Side-chain substitutions in a nanobody against a CinA domain

The target, a bacterial CinA C-terminal domain-containing protein: MVKSGTLDVPPELLDRYGAVSEEVVSAMAEGVQRQFAVAAALAITGIAGPGGGTPEKPVGTVWLAARFGAETRALKRMFPGDRGEIRARSAQAALDLLRRLLANVP

The starting nanobody (VHH): EVQLVESGGGLVQPGGSLRLSCAASGVTSSDYVMGWFRQAPGKGREFVATHLIPGGSGRTNYADSVKGRFTISRDNAGNSVYLQMNSLRAEDTAVYYCLFIGLSGGDVMIGPAYWGQGTQVTVSS

The predicted pose of the binder on its target:
Amino acid sequence: MVKSGTLDVPPELLDRYGAVSEEVVSAMAEGVQRQFAVAAALAITGIAGPGGGTPEKPVGTVWLAARFGAETRALKRMFPGDRGEIRARSAQAALDLLRRLLANVP
Amino acid sequence: EVQLVESGGGLVQPGGSLRLSCAASGVTSSDYVMGWFRQAPGKGREFVATHLIPGGSGRTNYADSVKGRFTISRDNAGNSVYLQMNSLRAEDTAVYYCLFIGLSGGDVMIGPAYWGQGTQVTVSS
């Protein structure tokens, strides 16, 4: 229950923008913060493969978001490698975004 | 709910060493990040080191200020990470916080950030 239900992502965002999008990943990070009652949260949605890519969103397409306090930042990345490498790179990039948000730097 | 227990802080002279430990309980994710941030008086939390779990040696990351001096490692049998701090300097003085972020699922990963209570490291003559 990671996208619409448990995290309270509005279904219209999923319908309009798709799961791998700035709008959905930002809503997911906000939902994580709210549902878990934490000050900081991450969300990552992407296409780690080996399947699931499209010409518009090929394998390696990742949106990531970090939320701290009232501020959410989101970022798109294209990562090479197999599924394991894409997932690891996504986690490290999302952590970096959170680090910058916690330190209040761009 | 994940709970974190930190230990190993203390007072040490410049050039000395300390080893911090953090044990996580309540972990339900097969993939997660554990690591360390630190906070000196009057400053925000500064990144120190992280370990993506499971993962090989290429799944660690360090702040530039600690590379070559600090090593993060994990307990293969449990959900614990360690920070070996060598060649300590006065600027390493801080409260060190353990961080846990669970990474669940396939193409979607979510991570509430859980923090420990902190352990004081003081580097002083």

Residues are numbered sequentially along each chain, without an antibody numbering scheme. Every structure and binding outcome here was computed, and none was measured.

The site combined an exposed strand with neighbouring helices. The nanobody's CDR3 ran alongside the strand, where Met109, Gly111 and Ala113 made backbone hydrogen bonds to target Ile44, Leu42 and Ala40. CDR3 also reached target Val32 and Phe36 on one side and Arg83 and Arg87 on the other. CDR2 and the framework lay against the helix bearing target Leu95, Arg99 and Leu102. Each mutant was built on and compared with the working design, the best sequence so far.

Mutant 1. Threonine went in place of Ile101 and phenylalanine in place of Met109, both in CDR3. Ile101 had rested on target Leu42, while Met109 had paired with the backbone of target Ile44 and packed against Ile44 and Arg87. The pair was predicted to bind far worse, and no reliable pose emerged. Lost nonpolar surface at 101 or a rigid ring crowding the strand at 109 could have been responsible.

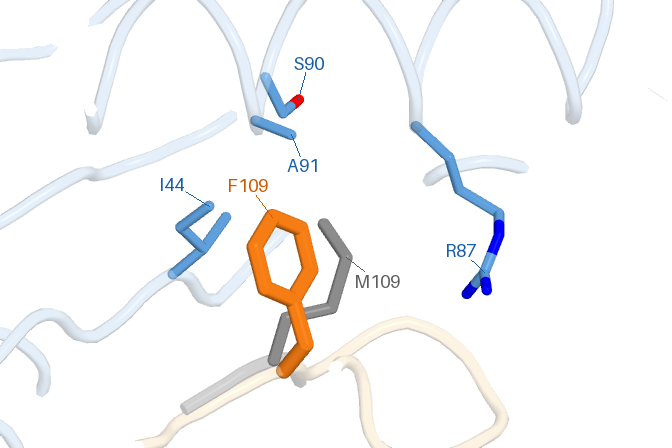
Phenylalanine in place of Met109 near target Ile44, Arg87 and Ala91, with the old side chain gray, the new one orange and target residues blue. Here and below, any dashes link polar atoms that lie close in one sampled model; the text counts only contacts that most of the models share.

Mutant 2. Phenylalanine replaced CDR1 Val33, which had grazed target Leu95, and aspartate replaced the strand-pairing Met109. Predicted affinity decreased. In a shifted pose, Phe33 lay on target Ala91 and Leu95, and Asp109 formed a salt bridge with target Arg87. The backbone bond to Ile44 was gone, however, as were some CDR2 contacts, and the new interactions apparently did not make up for them.

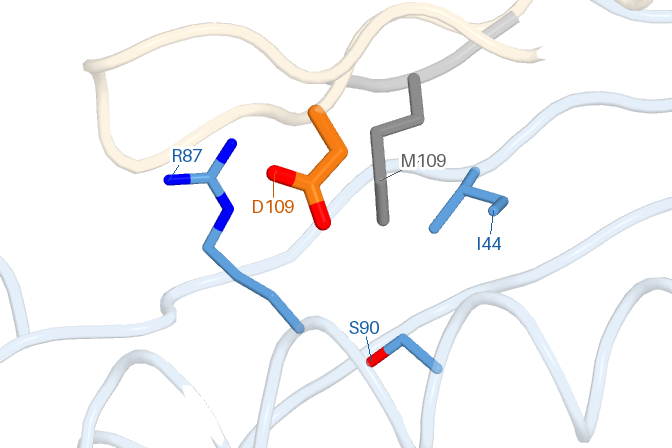
Aspartate in place of Met109, with target Ile44, Arg87 and Ser90.

Mutant 3. This mutant had alanine in place of Gly106 and glycine in place of Asp107. The backbone of Gly106 had hydrogen-bonded to target Arg87, and Asp107 had made a backbone bond to target Gly46 and a salt bridge with Arg83. It came out behind in the prediction. All three interactions gave way to glancing contacts, suggesting that this polar cluster helped hold CDR3.

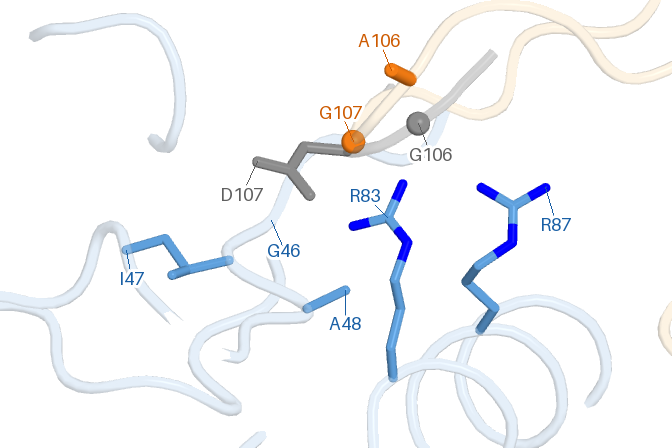
Alanine in place of Gly106 and glycine in place of Asp107, with target Gly46, Arg83 and Arg87.

Mutant 4. Threonine alone went in place of Asp107, the partner of target Gly46 and Arg83. This was predicted to impair binding. Thr107 kept neither the salt bridge nor the backbone bond. A neutral side chain cannot balance arginine's charge, and threonine's branching may also have disturbed the loop.

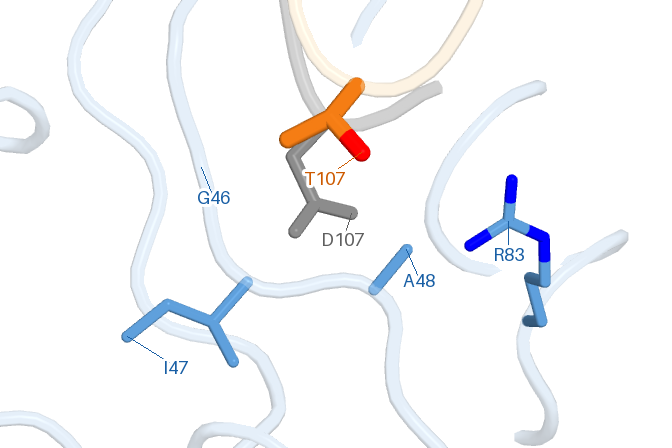
Threonine in place of Asp107, with target Gly46, Ile47 and Arg83.

Mutant 5. Methionine took the place of Asp107, and proline that of Gly111, whose backbone had paired with target Leu42. Predicted affinity fell steeply, and the complex could not be modelled with confidence. Proline has no amide hydrogen to donate and suits a paired strand poorly. Because the charge facing target Arg83 was also removed, the effects could not be separated.

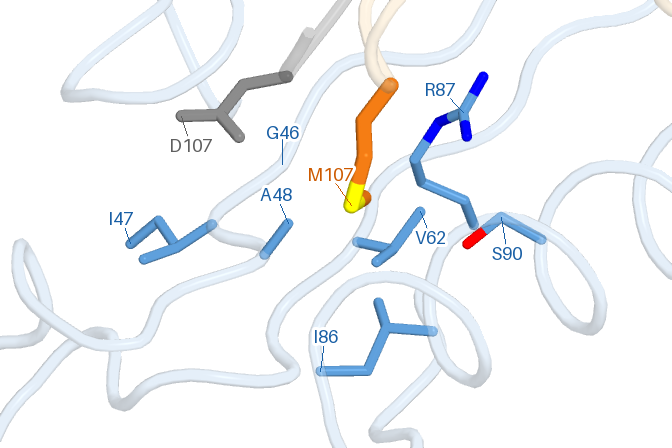
Methionine in place of Asp107, with target Gly46, Ile47 and Arg87.

Mutant 6. Asparagine was tried in place of CDR3 Ile110, which had packed against target Val32. Predicted binding was essentially unchanged, and the working design stayed. Asn110 only brushed target Val2, and nanobody Arg59 left target Ala88. The Val32 contact therefore seemed dispensable in this pose.

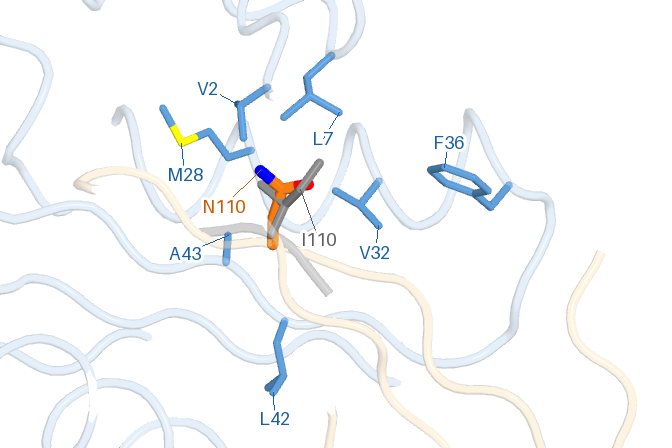
Asparagine in place of Ile110, with target Val2, Val32 and Phe36.

Mutant 7. Phenylalanine replaced CDR2 Thr50, which had touched target Leu95, and tyrosine replaced Ile101, which had touched target Leu42. Together they were expected to hurt binding. Phe50 covered target Gln92 and Leu95, and Tyr101 added a hydrogen bond to the Leu42 backbone. Elsewhere, nanobody Arg59 and Gly105 lost their contacts with target Ala88 and Arg87, so the rings may have displaced their surroundings.

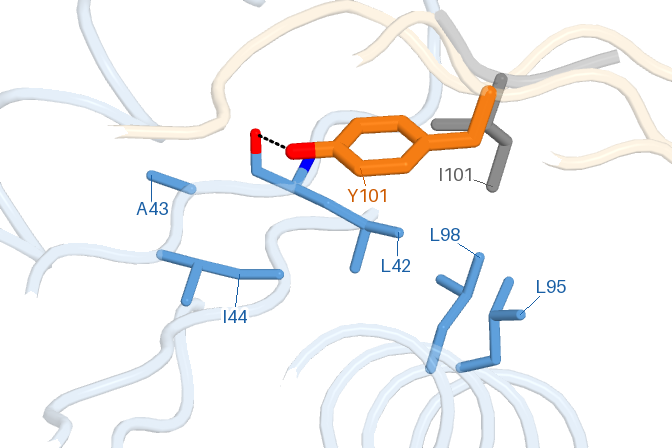
Tyrosine in place of Ile101, with target Leu42, Leu95 and Leu98.

Mutant 8. Serine went in place of CDR3 Gly105, whose backbone had hydrogen-bonded to target Arg87. The substitution was predicted to improve binding, and this mutant became the working design. Ser105 made only slight contact with Arg87, so the contacts did not explain the gain. One possibility is that serine, being less flexible than glycine, steadied the loop.

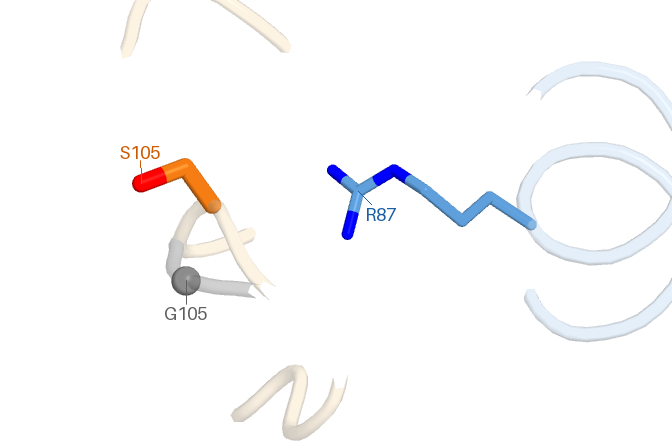
Serine in place of Gly105, with target Arg87.

Mutant 9. With Ser105 carried forward, tyrosine replaced Leu99 at the base of CDR3, where the leucine had just reached target Leu95. The mutant came out far behind in the prediction, without a dependable pose. So little contact was at stake that the larger ring more likely upset the seating of CDR3.

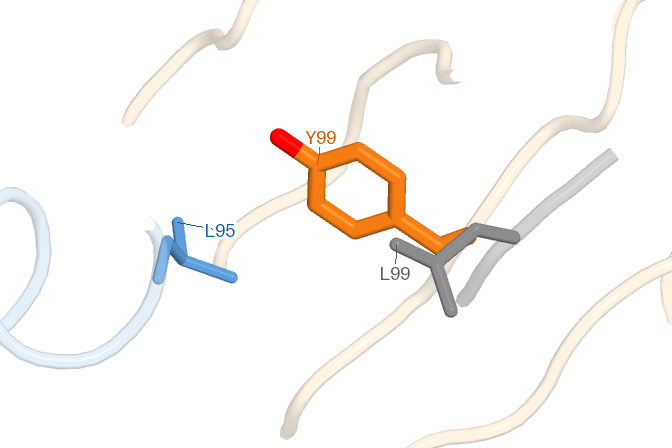
Tyrosine in place of Leu99, with target Leu95.

Mutant 10. Methionine stood in place of Ile110, which in the working design touched target Val32 and Phe36. It was predicted to bind worse. Met110 kept Val32 but traded Phe36 for Ala43, and nanobody Thr50 lost target Leu95. Since asparagine had been tolerated here, fit probably mattered more than hydrophobicity.

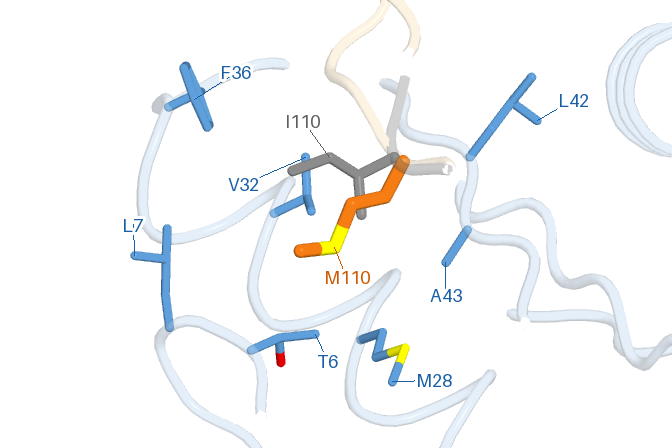
Methionine in place of Ile110, with target Val32, Phe36 and Ala43.

Mutant 11. Aspartate replaced Ser105, at the edge of target Arg87, and valine replaced Ile110, against target Val32 and Phe36. Predicted affinity went down. Asp105 formed no salt bridge despite the nearby arginine, and Val110 touched target Leu7, Val32 and Ala43 but not Phe36. That exchange echoed Met110, although the added charge could also have contributed.

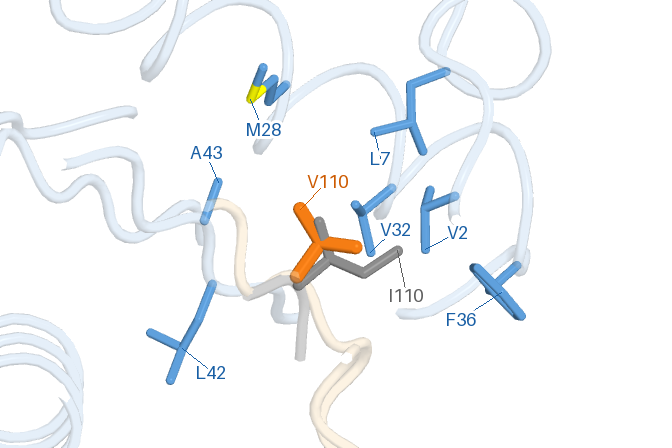
Valine in place of Ile110, with target Leu7, Val32, Phe36 and Ala43.

Mutant 12. Glycine went in place of CDR3 Pro112, which had sat against target Val32, Phe36 and Val38. The prediction was about level, so the substitution was not kept. The pose moved, and Gly112 merely skimmed the target strand. New packing by nanobody Phe37, Leu99 and Ile101 on the Leu95 helix may have offset the lost contacts.

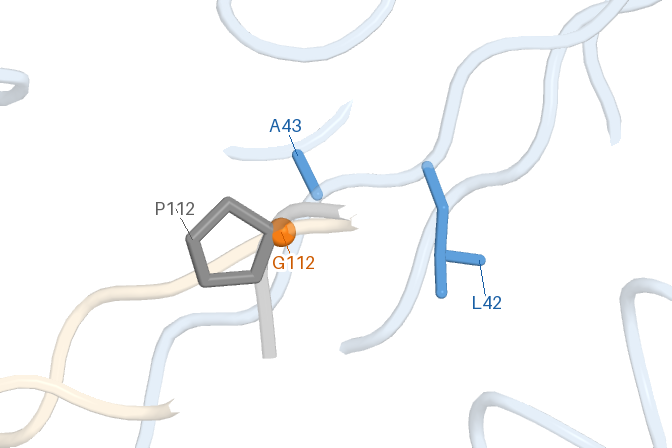
Glycine in place of Pro112, with target Leu42 and Ala43 and the old binder laid onto the new pose.

Mutant 13. Glutamate replaced CDR3 Val108, which had packed on target Lys3 and Met28, and asparagine replaced Met109, the partner of target Ile44. The pair was predicted to impair binding severely, and no credible pose was found. Making two adjacent nonpolar residues polar may have loosened the end of the paired strand.

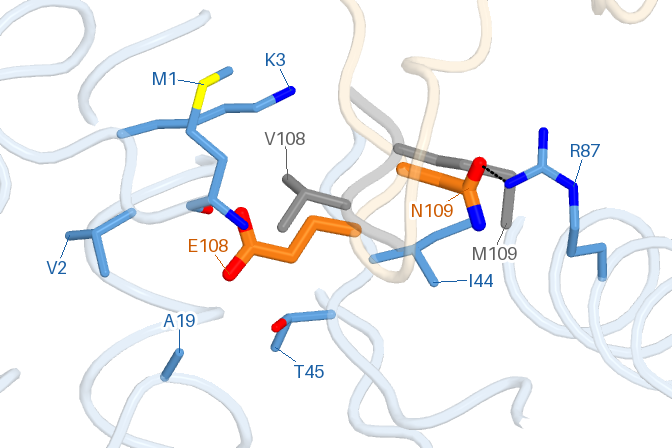
Glutamate in place of Val108 and asparagine in place of Met109, with target Lys3, Ile44 and Arg87.

Mutant 14. Asparagine alone took the place of Gly106, a backbone partner of target Arg87. Predicted affinity dropped sharply. The hydrogen bond survived, and the only loss was between nanobody Ile110 and target Phe36, which hardly explained so large an effect. The loop may have needed glycine's conformational freedom, as the mutant carrying Ala106 also suggested.

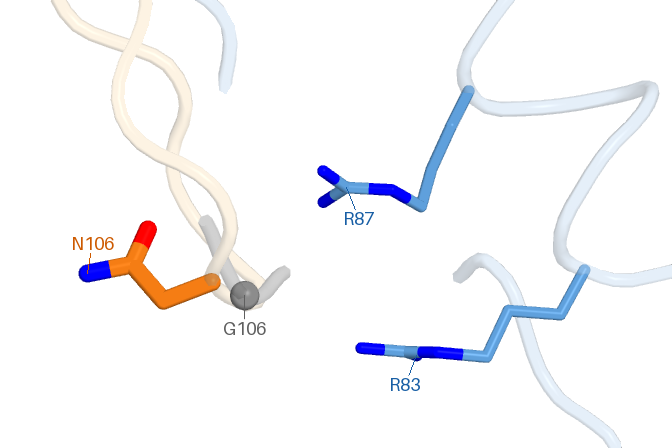
Asparagine in place of Gly106, with target Arg83 and Arg87.

Mutant 15. Phenylalanine went in place of both Val108, which had touched target Lys3 and Met28, and Pro112, which had touched target Val32, Phe36 and Val38. The mutant came out ahead in the prediction and became the working design. In a shifted pose, Phe112 packed on target Phe36 and Val38, while Phe108 only grazed Ile44. An aromatic ring plausibly suited that nonpolar patch, but neither substitution was tested alone.

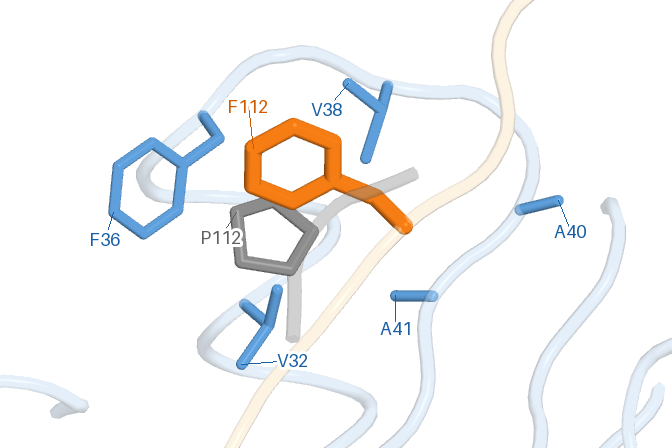
Phenylalanine in place of Pro112, with target Val32, Phe36 and Val38.

Mutant 16. On the design carrying Ser105, Phe108 and Phe112, tyrosine replaced CDR3 Gly102, which had lightly touched target Leu95. This was expected to hurt binding greatly. Tyr102 found no consistent partner on the target. The ring may have distorted the loop between its neighbours Ile101 and Leu103.

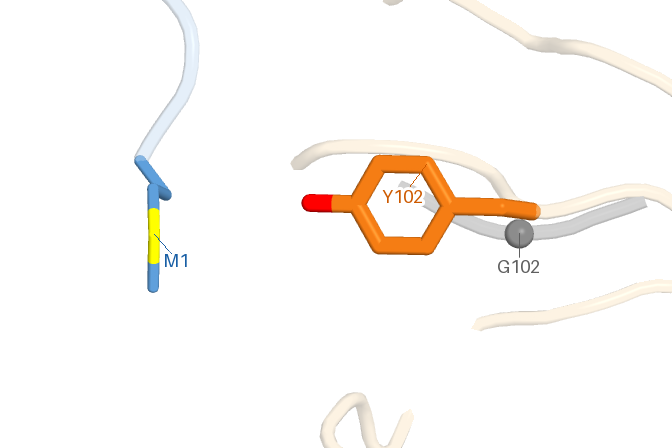
Tyrosine in place of Gly102, with target Met1 and the old binder laid onto the new pose.

Mutant 17. Tryptophan replaced both CDR1 Tyr32, at the fringe of target Leu95, and Thr50, which now rested on target Arg99. The mutant was predicted to bind worse. Trp32 made no lasting target contact, and Trp50 lay on Gln92 and Leu95 instead of Arg99. As with Phe50, a large ring may have fitted poorly against this helix, though both came with a second substitution.

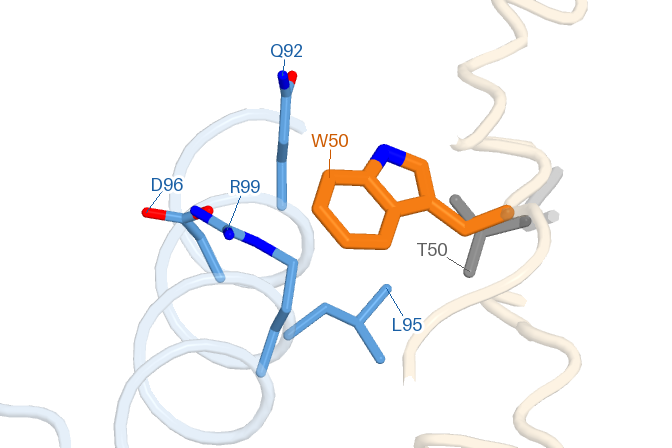
Tryptophan in place of Thr50, with target Gln92, Leu95 and Arg99 and the old binder laid onto the new pose.

Mutant 18. Leucine went in place of Tyr32, near target Leu95, and lysine in place of CDR3 Leu103, which had nestled among target Leu42, Ala91 and Leu95. Predicted affinity decreased greatly, and no trustworthy pose remained. Burying a charge in that nonpolar groove was the likelier cause, but the change at 32 could not be excluded.

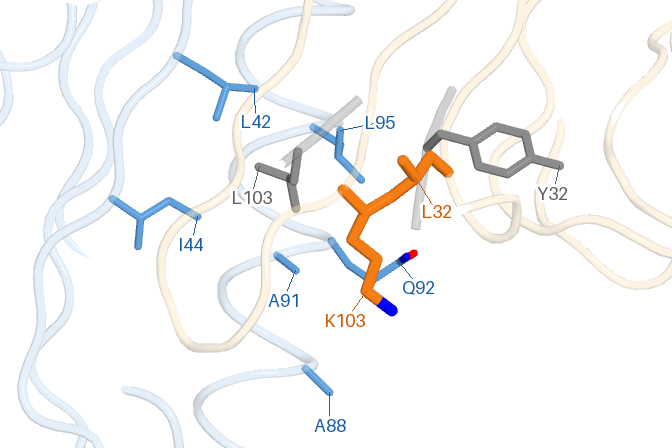
Lysine in place of Leu103 and leucine in place of Tyr32, with target Leu42, Ala91 and Leu95 and the mutant laid onto the earlier design's pose.

The best design overall was mutant 15, with serine in place of Gly105 and phenylalanine in place of Val108 and Pro112. It had a confidently modelled interface and was predicted to bind far better than the starting nanobody.

Its sequence: EVQLVESGGGLVQPGGSLRLSCAASGVTSSDYVMGWFRQAPGKGREFVATHLIPGGSGRTNYADSVKGRFTISRDNAGNSVYLQMNSLRAEDTAVYYCLFIGLSSGDFMIGFAYWGQGTQVTVSS

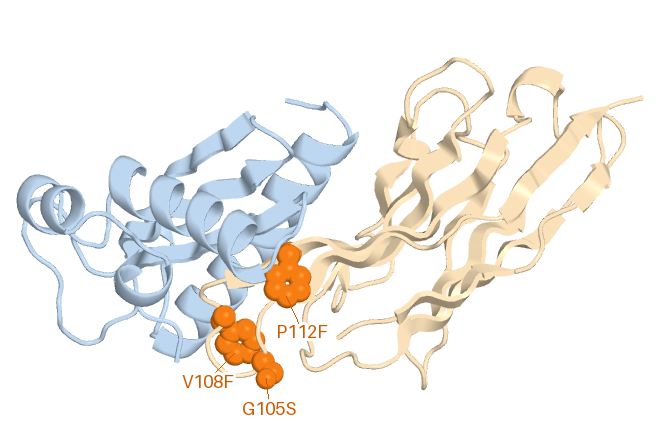
The whole final complex, with the target pale blue, the nanobody pale orange and the side chains that differ from the start as orange spheres.

The predictions favored a binder that paired with the target's strand and covered the nonpolar surfaces on either side. Nanobody Met109, Gly111 and Ala113 supplied the backbone bonds to target Ile44, Leu42 and Ala40. Aliphatic Leu99, Ile101 and Leu103 lay along the helix from target Ala91 to Leu102, helped by framework aromatics. On the other side, Ile110 and Phe112 covered the patch around target Phe36, although some changes at both positions were tolerated.

The predictions also favored glycine at nanobody positions 102 and 106, serine at 105 and aspartate at 107, even though Asp107's salt bridge was not among the final pose's main contacts. They argued against tyrosine at 99 or 102. On the weaker evidence of paired substitutions, they also disfavored large rings at 50, a charge at 103, replacing Met109, and proline at 111. An extra contact or salt bridge was no guarantee of better predicted binding, especially when it displaced existing ones.